The starting design was an antibody Fv modelled against an ABM domain-containing protein from Pseudomonadaceae, with its third heavy-chain loop lying along a target strand and reaching toward the adjacent helices. All structures and binding effects described here were computed, not measured.

Target: MTTALTLIATINALPGHAEAVAAGLQRLVTATCAEPGCLQYALHRNKENSHQFVMIEQWRDAEALDQHRAAPHFVHFTNTFGERLAGIDLLPLQPLT

Starting design: VH: EVQLVQSGAEVKKPGSSVKVSCKASGGTLSGYEISWVRQAPGQGLEWMGGIDSFFDSINYAQKFQGRVTITADESTSTAYMELSSLRSEDTAVYYCARSNVKNLLDLHGIDSWGQGTLVTVSS VL: NFMLTQPHSVSESPGKTVTISCTRSSGSIRSGYIYWYQQRPGSAPTTVIYRNSKRPSGVPDRFSGSIDSSSNSASLTISGLKTEDEADYYCQSYEVPNSDLVFGGGTKLTVL

Predicted structure:
């Protein structure tokens, strides 16, 4: 049984860039969900901070996440929007149930 | 501010092993990758391998596969690199280097370097 | 695996501008971020550019980084050159998916 990875990615857009980043993230979701190792990739926006987005992610294993980080659609997102972001912060989670 | 503090210089005989430590002072290894990079006298930087405690992975450079072992002790915030079957060409300064893997924009860039550990292999 | 090729040495006068190139041998220069390190004699390296073009706190704005996809290369540019800039400079990227770090061969900058 492989060990699935569960994590939260928080994406903080810089001032003036929230709508462009949102559109870019929506396209990223479509491509990422087609990856064989992607079990969940769900985009959210913070209702109290329109510049903050949250990706709820689950990956088959660490190799699947490594492949995602090298995928053309992810590299394209980071190259296109990297300067419009304060960061993409990861929080790995351990399931308790 | 996190500092990487390495163990002291070593003088070793050919055929022996050396184990270098790298302690993350003022922080933890959790969420960081520790790489080991060496530099022979008058030469460039050469990556040896790294340990990523965030994703539980260890990578070794092909050149060192089978001779290098990289480990970490989360309880002491210390990473270790052991190089076996030492030869005179292993004489170098060995650096540990830290990458923040908690931010995907910081993919495998080094934000902090240890002070270096001179390992001299001589008969 | 790919290589990052740098000139062995460059030199320039104080106050002038120097550019150090870093050319990737295979695959796109944009397949990973480029980092630049400064190493003075007898010292550990320090980071002067991260994520292609960004400067850590404390690095003067006369240091800049750029990427040129057409030549498949990265560049470190130092303007207003000072004698204290005399050092070895290394570019670095990484292999995917293995995340192996790849360093350029290094460039000795001499300020005449």
């Amino acid at each position: 049984m492989t060990t699935a990875l569960t994590l939260i990615a928080t994406i903080n857009a810089l001032p003036g860039h929230a709508e462009a980043v949102a559109a870019g993230l929506q396209r990223l979701v479509t491509a990422t969900c087609a990856e064989p190792g992607c079990l969940q990739y769900a985009l959210h926006r913070n209702k109290e901070n329109s510049h903050q987005f949250v990706m709820i992610e689950q990956w088959r294993d660490a190799e699947a996440l490594d492949q995602h980080r090298a995928a053309p659609h992810f590299v394209h997102f980071t190259n296109t929007f990297g300067e419009r972001l304060a960061g993409i912060d990861l929080l790995p989670l351990q399931p308790l149930t | 501010e996190v500092q990487l503090v390495q163990s002291g210089a070593e003088v070793k005989k050919p055929g022996s092993s050396v184990k270098v430590s790298c302690k993350a002072s003022g922080g933890t290894l959790s969420g960081y990758e520790i790489s080991w990079v060496r530099q022979a006298p008058g030469q460039g930087l050469e990556w040896m391998g790294g340990i990523d405690s965030f994703f539980d992975s260890i990578n070794y450079a092909q050149k060192f596969q089978g001779r290098v072992t990289i480990t970490a002790d989360e309880s002491t915030s210390t990473a270790y690199m052991e190089l076996s079957s030492l030869r005179s060409e292993d004489t170098a300064v060995y650096y540990c280097a830290r990458s923040n893997v908690k931010n995907l924009l910081d993919l495998h860039g080094i934000d902090s370097w240890g002070q270096g550990t001179l390992v001299t292999v001589s008969s | 695996n790919f290589m990052l090729t740098q000139p062995h040495s460059v030199s320039e006068s104080p106050g002038k501008t120097v550019t150090i190139s870093c050319t990737r041998s295979s695959g796109s220069i944009r397949s990973g971020y480029i980092y630049w390190y400064q190493q003075r004699p007898g010292s550990a390296p320090t980071t002067v550019i991260y994520r292609n073009s960004k400067r850590p706190s404390g690095v003067p704005d006369r240091f800049s980084g750029s990427i040129d996809s057409s030549s498949n290369s990265a560049s470190l540019t130092i303007s207003g050159l000072k004698t204290e800039d005399e050092a070895d400079y290394y570019c670095q990227s990484y292999e995917v998916p293995n995340s192996d770090l790849v360093f350029g061969g290094g460039t000795k900058l001499t300020v005449l």

Numbering runs sequentially along each chain. In heavy-chain CDR-H3, Lys102, Asn103 and Leu104 hydrogen-bonded to the target backbone at Ile88 and Leu90, while Leu104 and Leu105 covered largely nonpolar surface. In CDR-H2, Phe54 rested on target Leu90 and Pro92, and Phe55 on target Leu65 and Arg69. Light-chain Arg30 and Val96 met target Asn79 and Ala70, respectively.

Each trial was compared with the parent sequence, the best design up to that point, and only improvements were carried forward.

Trial 1 combined heavy-chain K102F and L105N. Lys102 had paired backbones with target Leu90, and Leu105 had nestled among target Thr78, Leu85, Gly87 and Ile88. With both changes applied, predicted binding was reduced. The variant could not be placed reliably on the target. A polar asparagine may have suited the leucine's site poorly, but the two effects could not be separated.

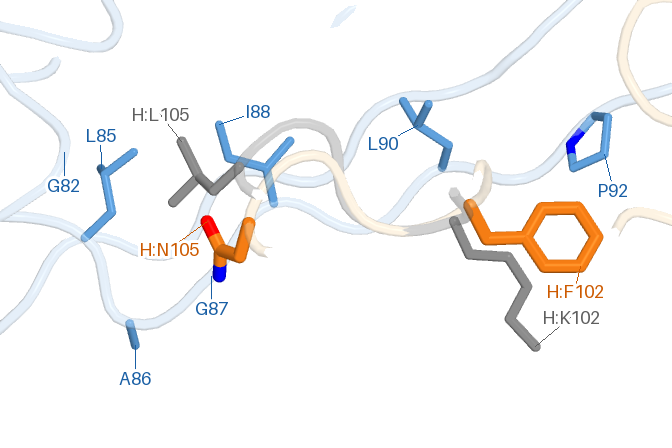
Heavy-chain K102F and L105N near target Leu85, Ile88 and Leu90, with old side chains gray, new ones orange and target residues blue. Only one of the repeated predictions is pictured each time, with dashes for its possible hydrogen bonds; the text counts only contacts that most of the models share.

Trial 2 made light-chain R30Q and K54F. The Arg30 backbone had bonded to target Asn79, and Lys54 had grazed target Glu83. For this binder, the pair was computed to be binding-neutral. Gln30 kept the bond, which required no particular side chain, and light-chain Phe54 leaned on Glu83 without evident benefit.

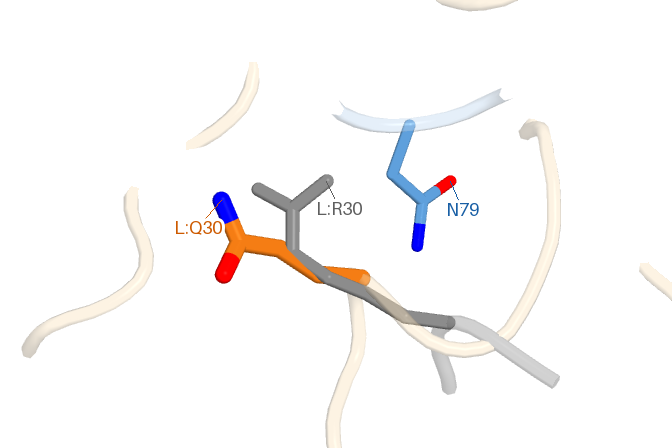
Light-chain R30Q beside target Asn79.

Trial 3 made heavy-chain L107R, at a CDR-H3 leucine that had only brushed target Arg69. In predicted binding, the variant was improved, and it became the parent sequence. Arg107 put a positive charge near Arg69, which would ordinarily be unfavorable. Light-chain Arg51 gained hydrogen bonds to the backbone of target Leu85 and Ala86, so the benefit may have been indirect.

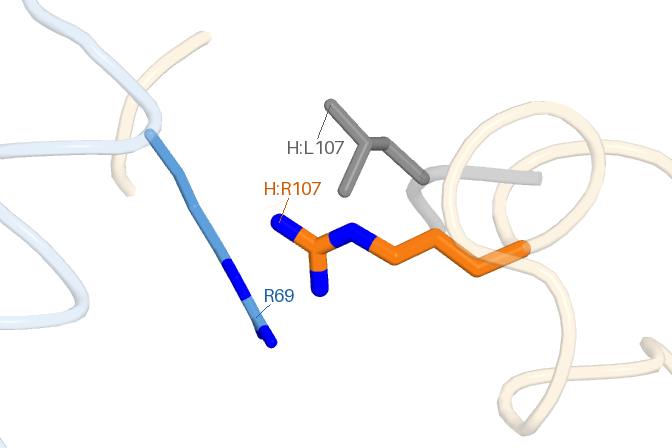
Heavy-chain L107R beside target Arg69.

Trial 4, heavy-chain L105R, replaced the leucine seated against target Thr78, Leu85, Gly87 and Ile88. With this change applied, modelled binding was greatly reduced. No dependable bound arrangement emerged, probably because this mostly nonpolar patch could not accommodate a long, charged side chain.

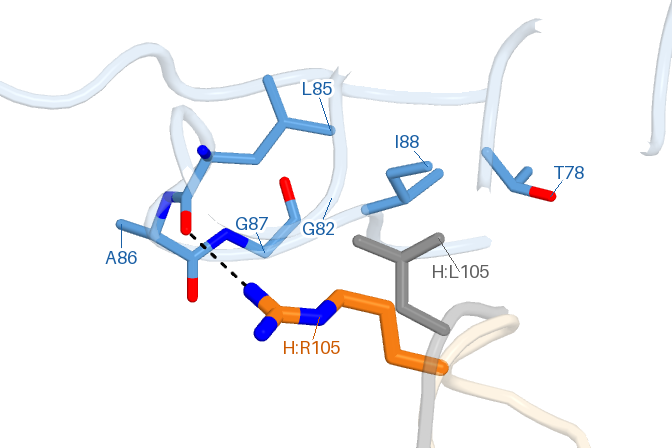
Heavy-chain L105R among target Thr78, Leu85, Gly87 and Ile88.

Trial 5 made heavy-chain L104E. Leu104 had touched target Arg69, Phe74, Ile88 and Leu90, and shared a backbone hydrogen bond with Ile88. The change was predicted to help binding greatly and was kept. Glu104 gave up Leu90 but retained the other contacts and formed a salt bridge with Arg69. Its methylene groups apparently supplied enough packing while its carboxylate answered the target's charge. Heavy-chain Arg107 also settled against Arg69.

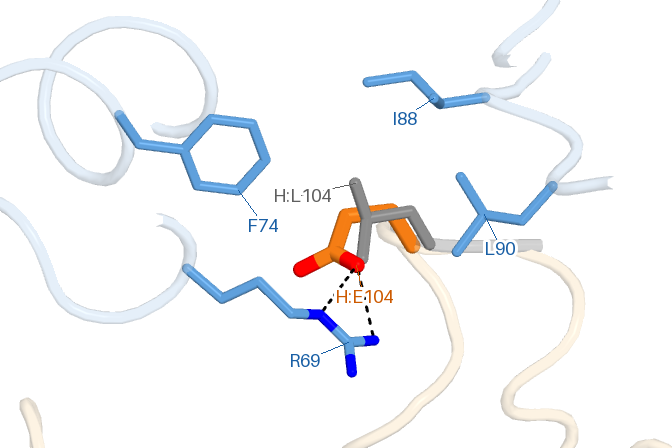
Heavy-chain L104E with target Arg69, Phe74, Ile88 and Leu90.

Trial 6, heavy-chain R107L, restored leucine where arginine now lay against target Arg69. In computed binding, the variant was severely impaired. Leu107 still contacted Arg69, but hydrogen bonds were lost from heavy-chain Asn103 to target Asp89, and from light-chain Tyr33 and Arg51 to the target backbone. The arginine may therefore have supported the surrounding loops.

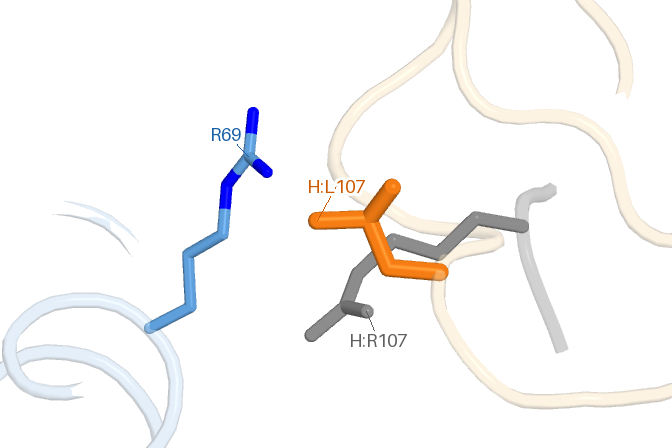
Heavy-chain R107L beside target Arg69.

Trial 7 made light-chain S31R in CDR-L1, where serine had skimmed target Val75 and Asn79. With S31R applied, binding was expected to be maintained. Arg31 made only glancing contact with those residues and target Ala70, suggesting a rim position with room to spare.

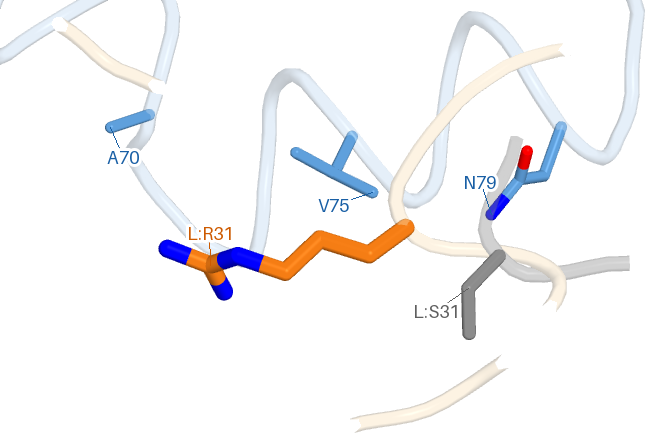
Light-chain S31R near target Ala70, Val75 and Asn79.

Trial 8, heavy-chain E104A, shortened the side chain that bridged to target Arg69 and touched Phe74 and Ile88. The change hindered predicted binding. Ala104 kept the backbone bond and contacted target Ile88 and Leu90, but reached neither Arg69 nor Phe74. Since both leucine and alanine fell short of glutamate, the salt bridge was the likely advantage.

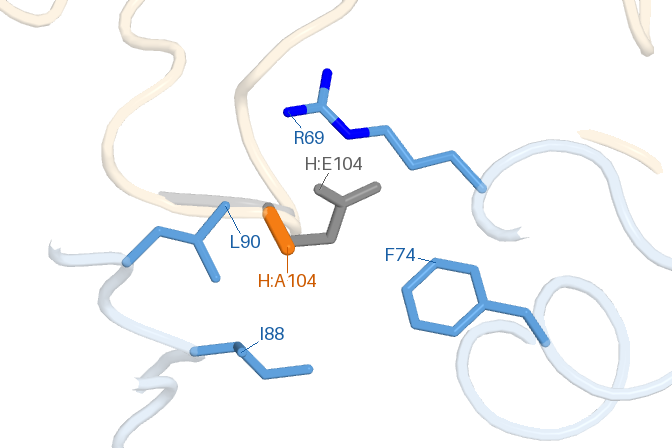
Heavy-chain E104A with target Arg69, Phe74, Ile88 and Leu90.

Trial 9 made light-chain Y33W, replacing a CDR-L1 tyrosine hydrogen-bonded to the backbone of target Thr78. Binding-wise, the variant was modelled as unchanged. Trp33 lost that bond and lay against target Gly82, so the larger ring's packing may have compensated.

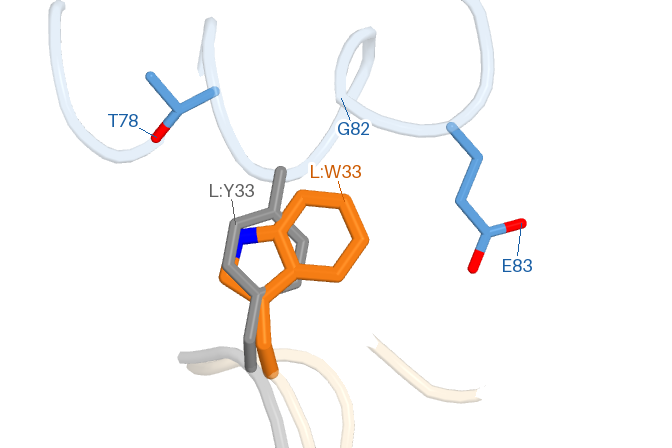
Light-chain Y33W near target Thr78, Gly82 and Glu83.

Trial 10, heavy-chain R107E, reversed the charge resting against target Arg69. With this change applied, predicted binding was sharply reduced. Glu107 did form a salt bridge with Arg69, while heavy-chain Asn103 lost its bond to target Asp89. With heavy-chain Glu104 already engaging Arg69, a second carboxylate may have crowded the loop with negative charge.

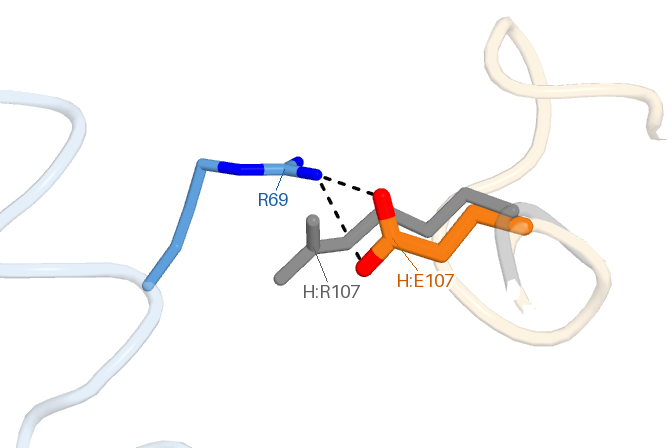
Heavy-chain R107E beside target Arg69.

Trial 11 made light-chain Y33K, again at the tyrosine bonded to target Thr78. The change was computed to be binding-neutral. Lys33 hydrogen-bonded to target Thr78 and Asn79, and light-chain Lys54 gained a salt bridge with target Glu83. Losses elsewhere, including the bond from heavy-chain Asn103 to target Asp89, may have offset these gains.

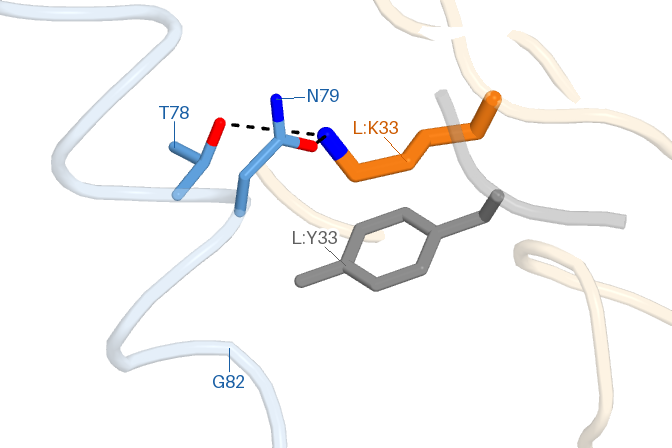
Light-chain Y33K near target Thr78, Asn79 and Gly82.

Trial 12, heavy-chain R107Q, put a neutral amide in place of the arginine alongside target Arg69. In predicted binding, the variant was impaired. Gln107 hydrogen-bonded to Arg69, and the bond to target Asp89 disappeared again, although that loss had been tolerated in trial 11. The contacts did not fully explain the preference for arginine.

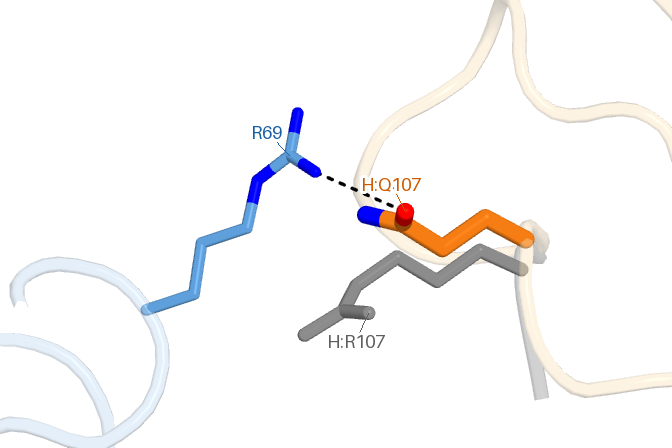
Heavy-chain R107Q beside target Arg69.

Trial 13 made heavy-chain F55M. In the parent sequence, this ring spanned target Leu7, Leu65, Arg69 and Leu90. With F55M applied, modelled binding was maintained. Met55 contacted target Pro92 instead, its flexible side chain apparently finding other nonpolar surface to cover.

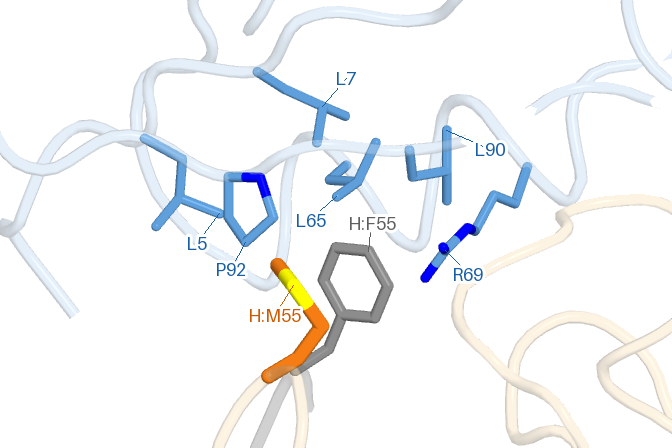
Heavy-chain F55M among target Leu7, Leu65, Arg69, Leu90 and Pro92.

Trial 14, heavy-chain F55I, replaced the same ring on the target's leucine-rich patch. This change was predicted to hinder binding. Ile55 scarcely reached target Arg69, and light-chain Tyr33 and Arg51 lost their bonds to the target backbone. Isoleucine, shorter and branched near the backbone, probably lacked the reach of phenylalanine or methionine.

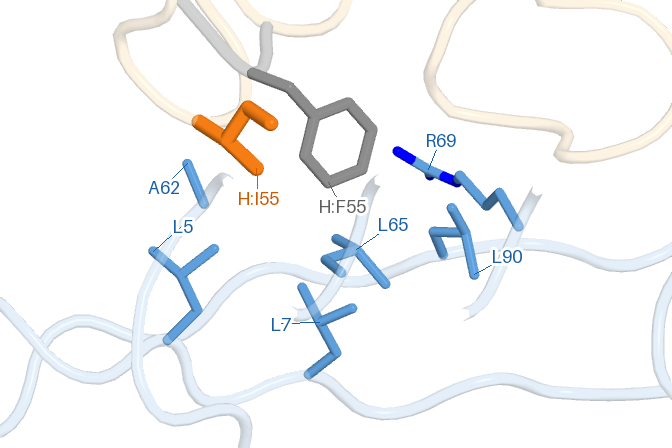
Heavy-chain F55I among target Leu7, Leu65, Arg69 and Leu90.

Trial 15 made light-chain S31N, at the serine lightly touching target Val75 and Asn79. In computed binding, the variant was unchanged. Asn31 stayed just as peripheral, and a new salt bridge from light-chain Arg30 to target Glu83 seemed to add little.

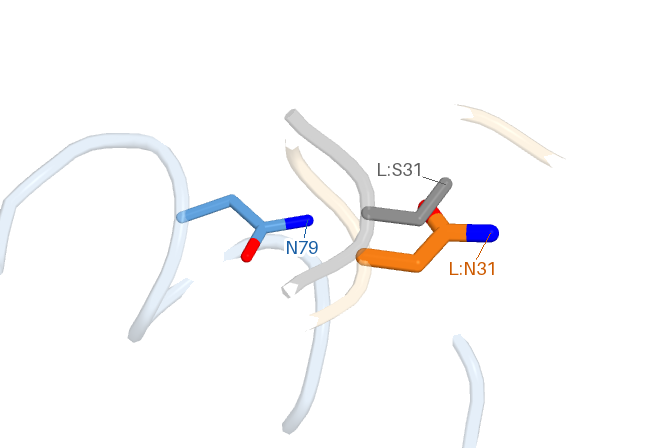
Light-chain S31N near target Asn79.

Trial 16 made light-chain S99N, at a CDR-L3 serine without lasting target contact. With S99N applied, binding was expected to be maintained. Asn99 also stayed clear of the target, which probably explained the tolerance.

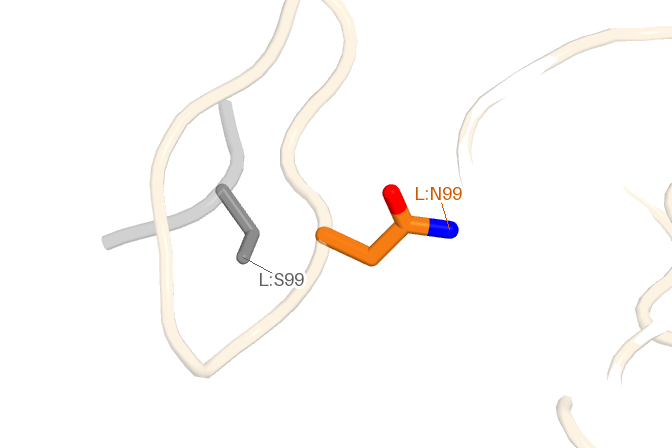
Light-chain S99N, with no target residue close enough to draw.

Trial 17, heavy-chain K102H, changed the residue whose backbone paired with target Leu90. The change hindered predicted binding. His102 preserved the pairing and added a hydrogen bond to the Leu90 backbone, so the contacts did not account for the decline.

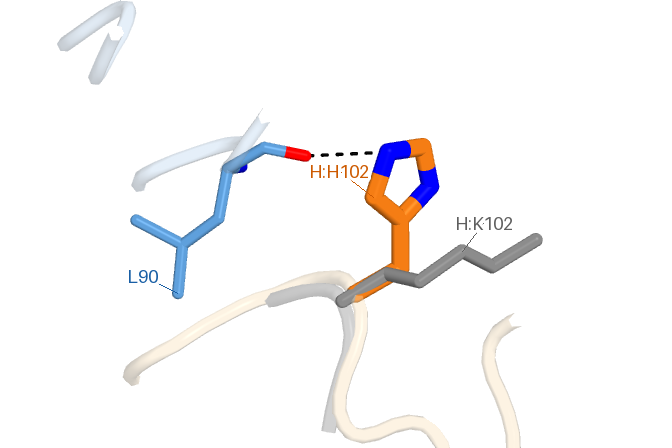
Heavy-chain K102H beside target Leu90.

Trial 18 combined heavy-chain F54Y and S57K in CDR-H2. Phe54 had rested on target Leu90 and Pro92, while Ser57 had no consistent partner. In predicted binding, the variant was improved, and both changes were kept. Tyr54 preserved the ring contacts and hydrogen-bonded to the Leu90 backbone, while Lys57 formed a salt bridge with target Asp66. Either addition, or both, could have supplied the gain.

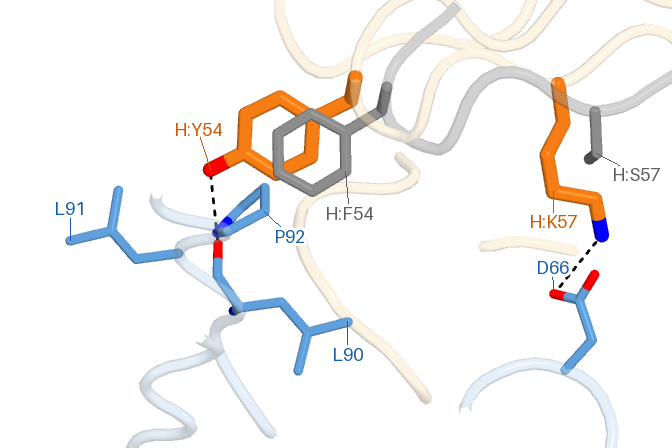
Heavy-chain F54Y and S57K with target Asp66, Leu90 and Pro92.

The best design overall carried heavy-chain F54Y, S57K, L104E and L107R, with the light chain unaltered. It was predicted to bind far better than the starting design, and its interface was modelled with confidence.

Final design: VH: EVQLVQSGAEVKKPGSSVKVSCKASGGTLSGYEISWVRQAPGQGLEWMGGIDSYFDKINYAQKFQGRVTITADESTSTAYMELSSLRSEDTAVYYCARSNVKNELDRHGIDSWGQGTLVTVSS VL: NFMLTQPHSVSESPGKTVTISCTRSSGSIRSGYIYWYQQRPGSAPTTVIYRNSKRPSGVPDRFSGSIDSSSNSASLTISGLKTEDEADYYCQSYEVPNSDLVFGGGTKLTVL

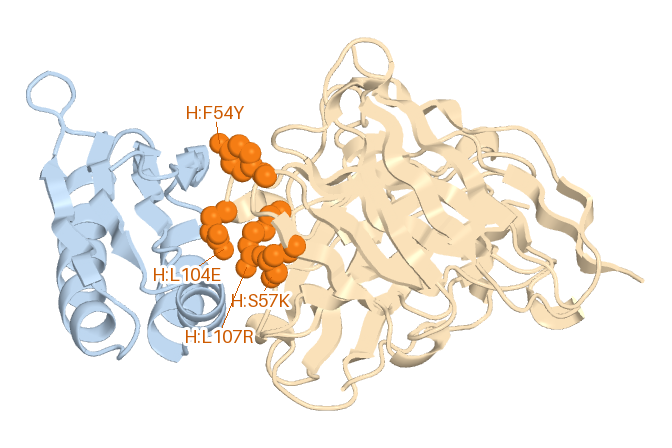
The final complex, with the target pale blue, the binder pale orange and side chains that differ from the start as orange spheres.

Against this target, the predictions favored a heavy-chain CDR-H3 hydrogen-bonded along the strand at target Ile88 and Leu90, with Glu104 pairing with target Arg69 and a nonpolar Leu105 covering the patch around target Leu85. In the same loop they preferred lysine to histidine at 102, and arginine to leucine, glutamate or glutamine at 107, despite the nearby like charge. In CDR-H2 they favored a long hydrophobic side chain at 55 and, taken together, Tyr54 over target Leu90 and Lys57 opposite target Asp66. The light-chain positions tested were tolerant but offered no gain.

The predictions argued against arginine at heavy-chain 105, isoleucine at 55 and removal of the carboxylate at 104. They also disfavored a second acidic residue facing target Arg69 from heavy-chain 107, even though it formed a salt bridge of its own.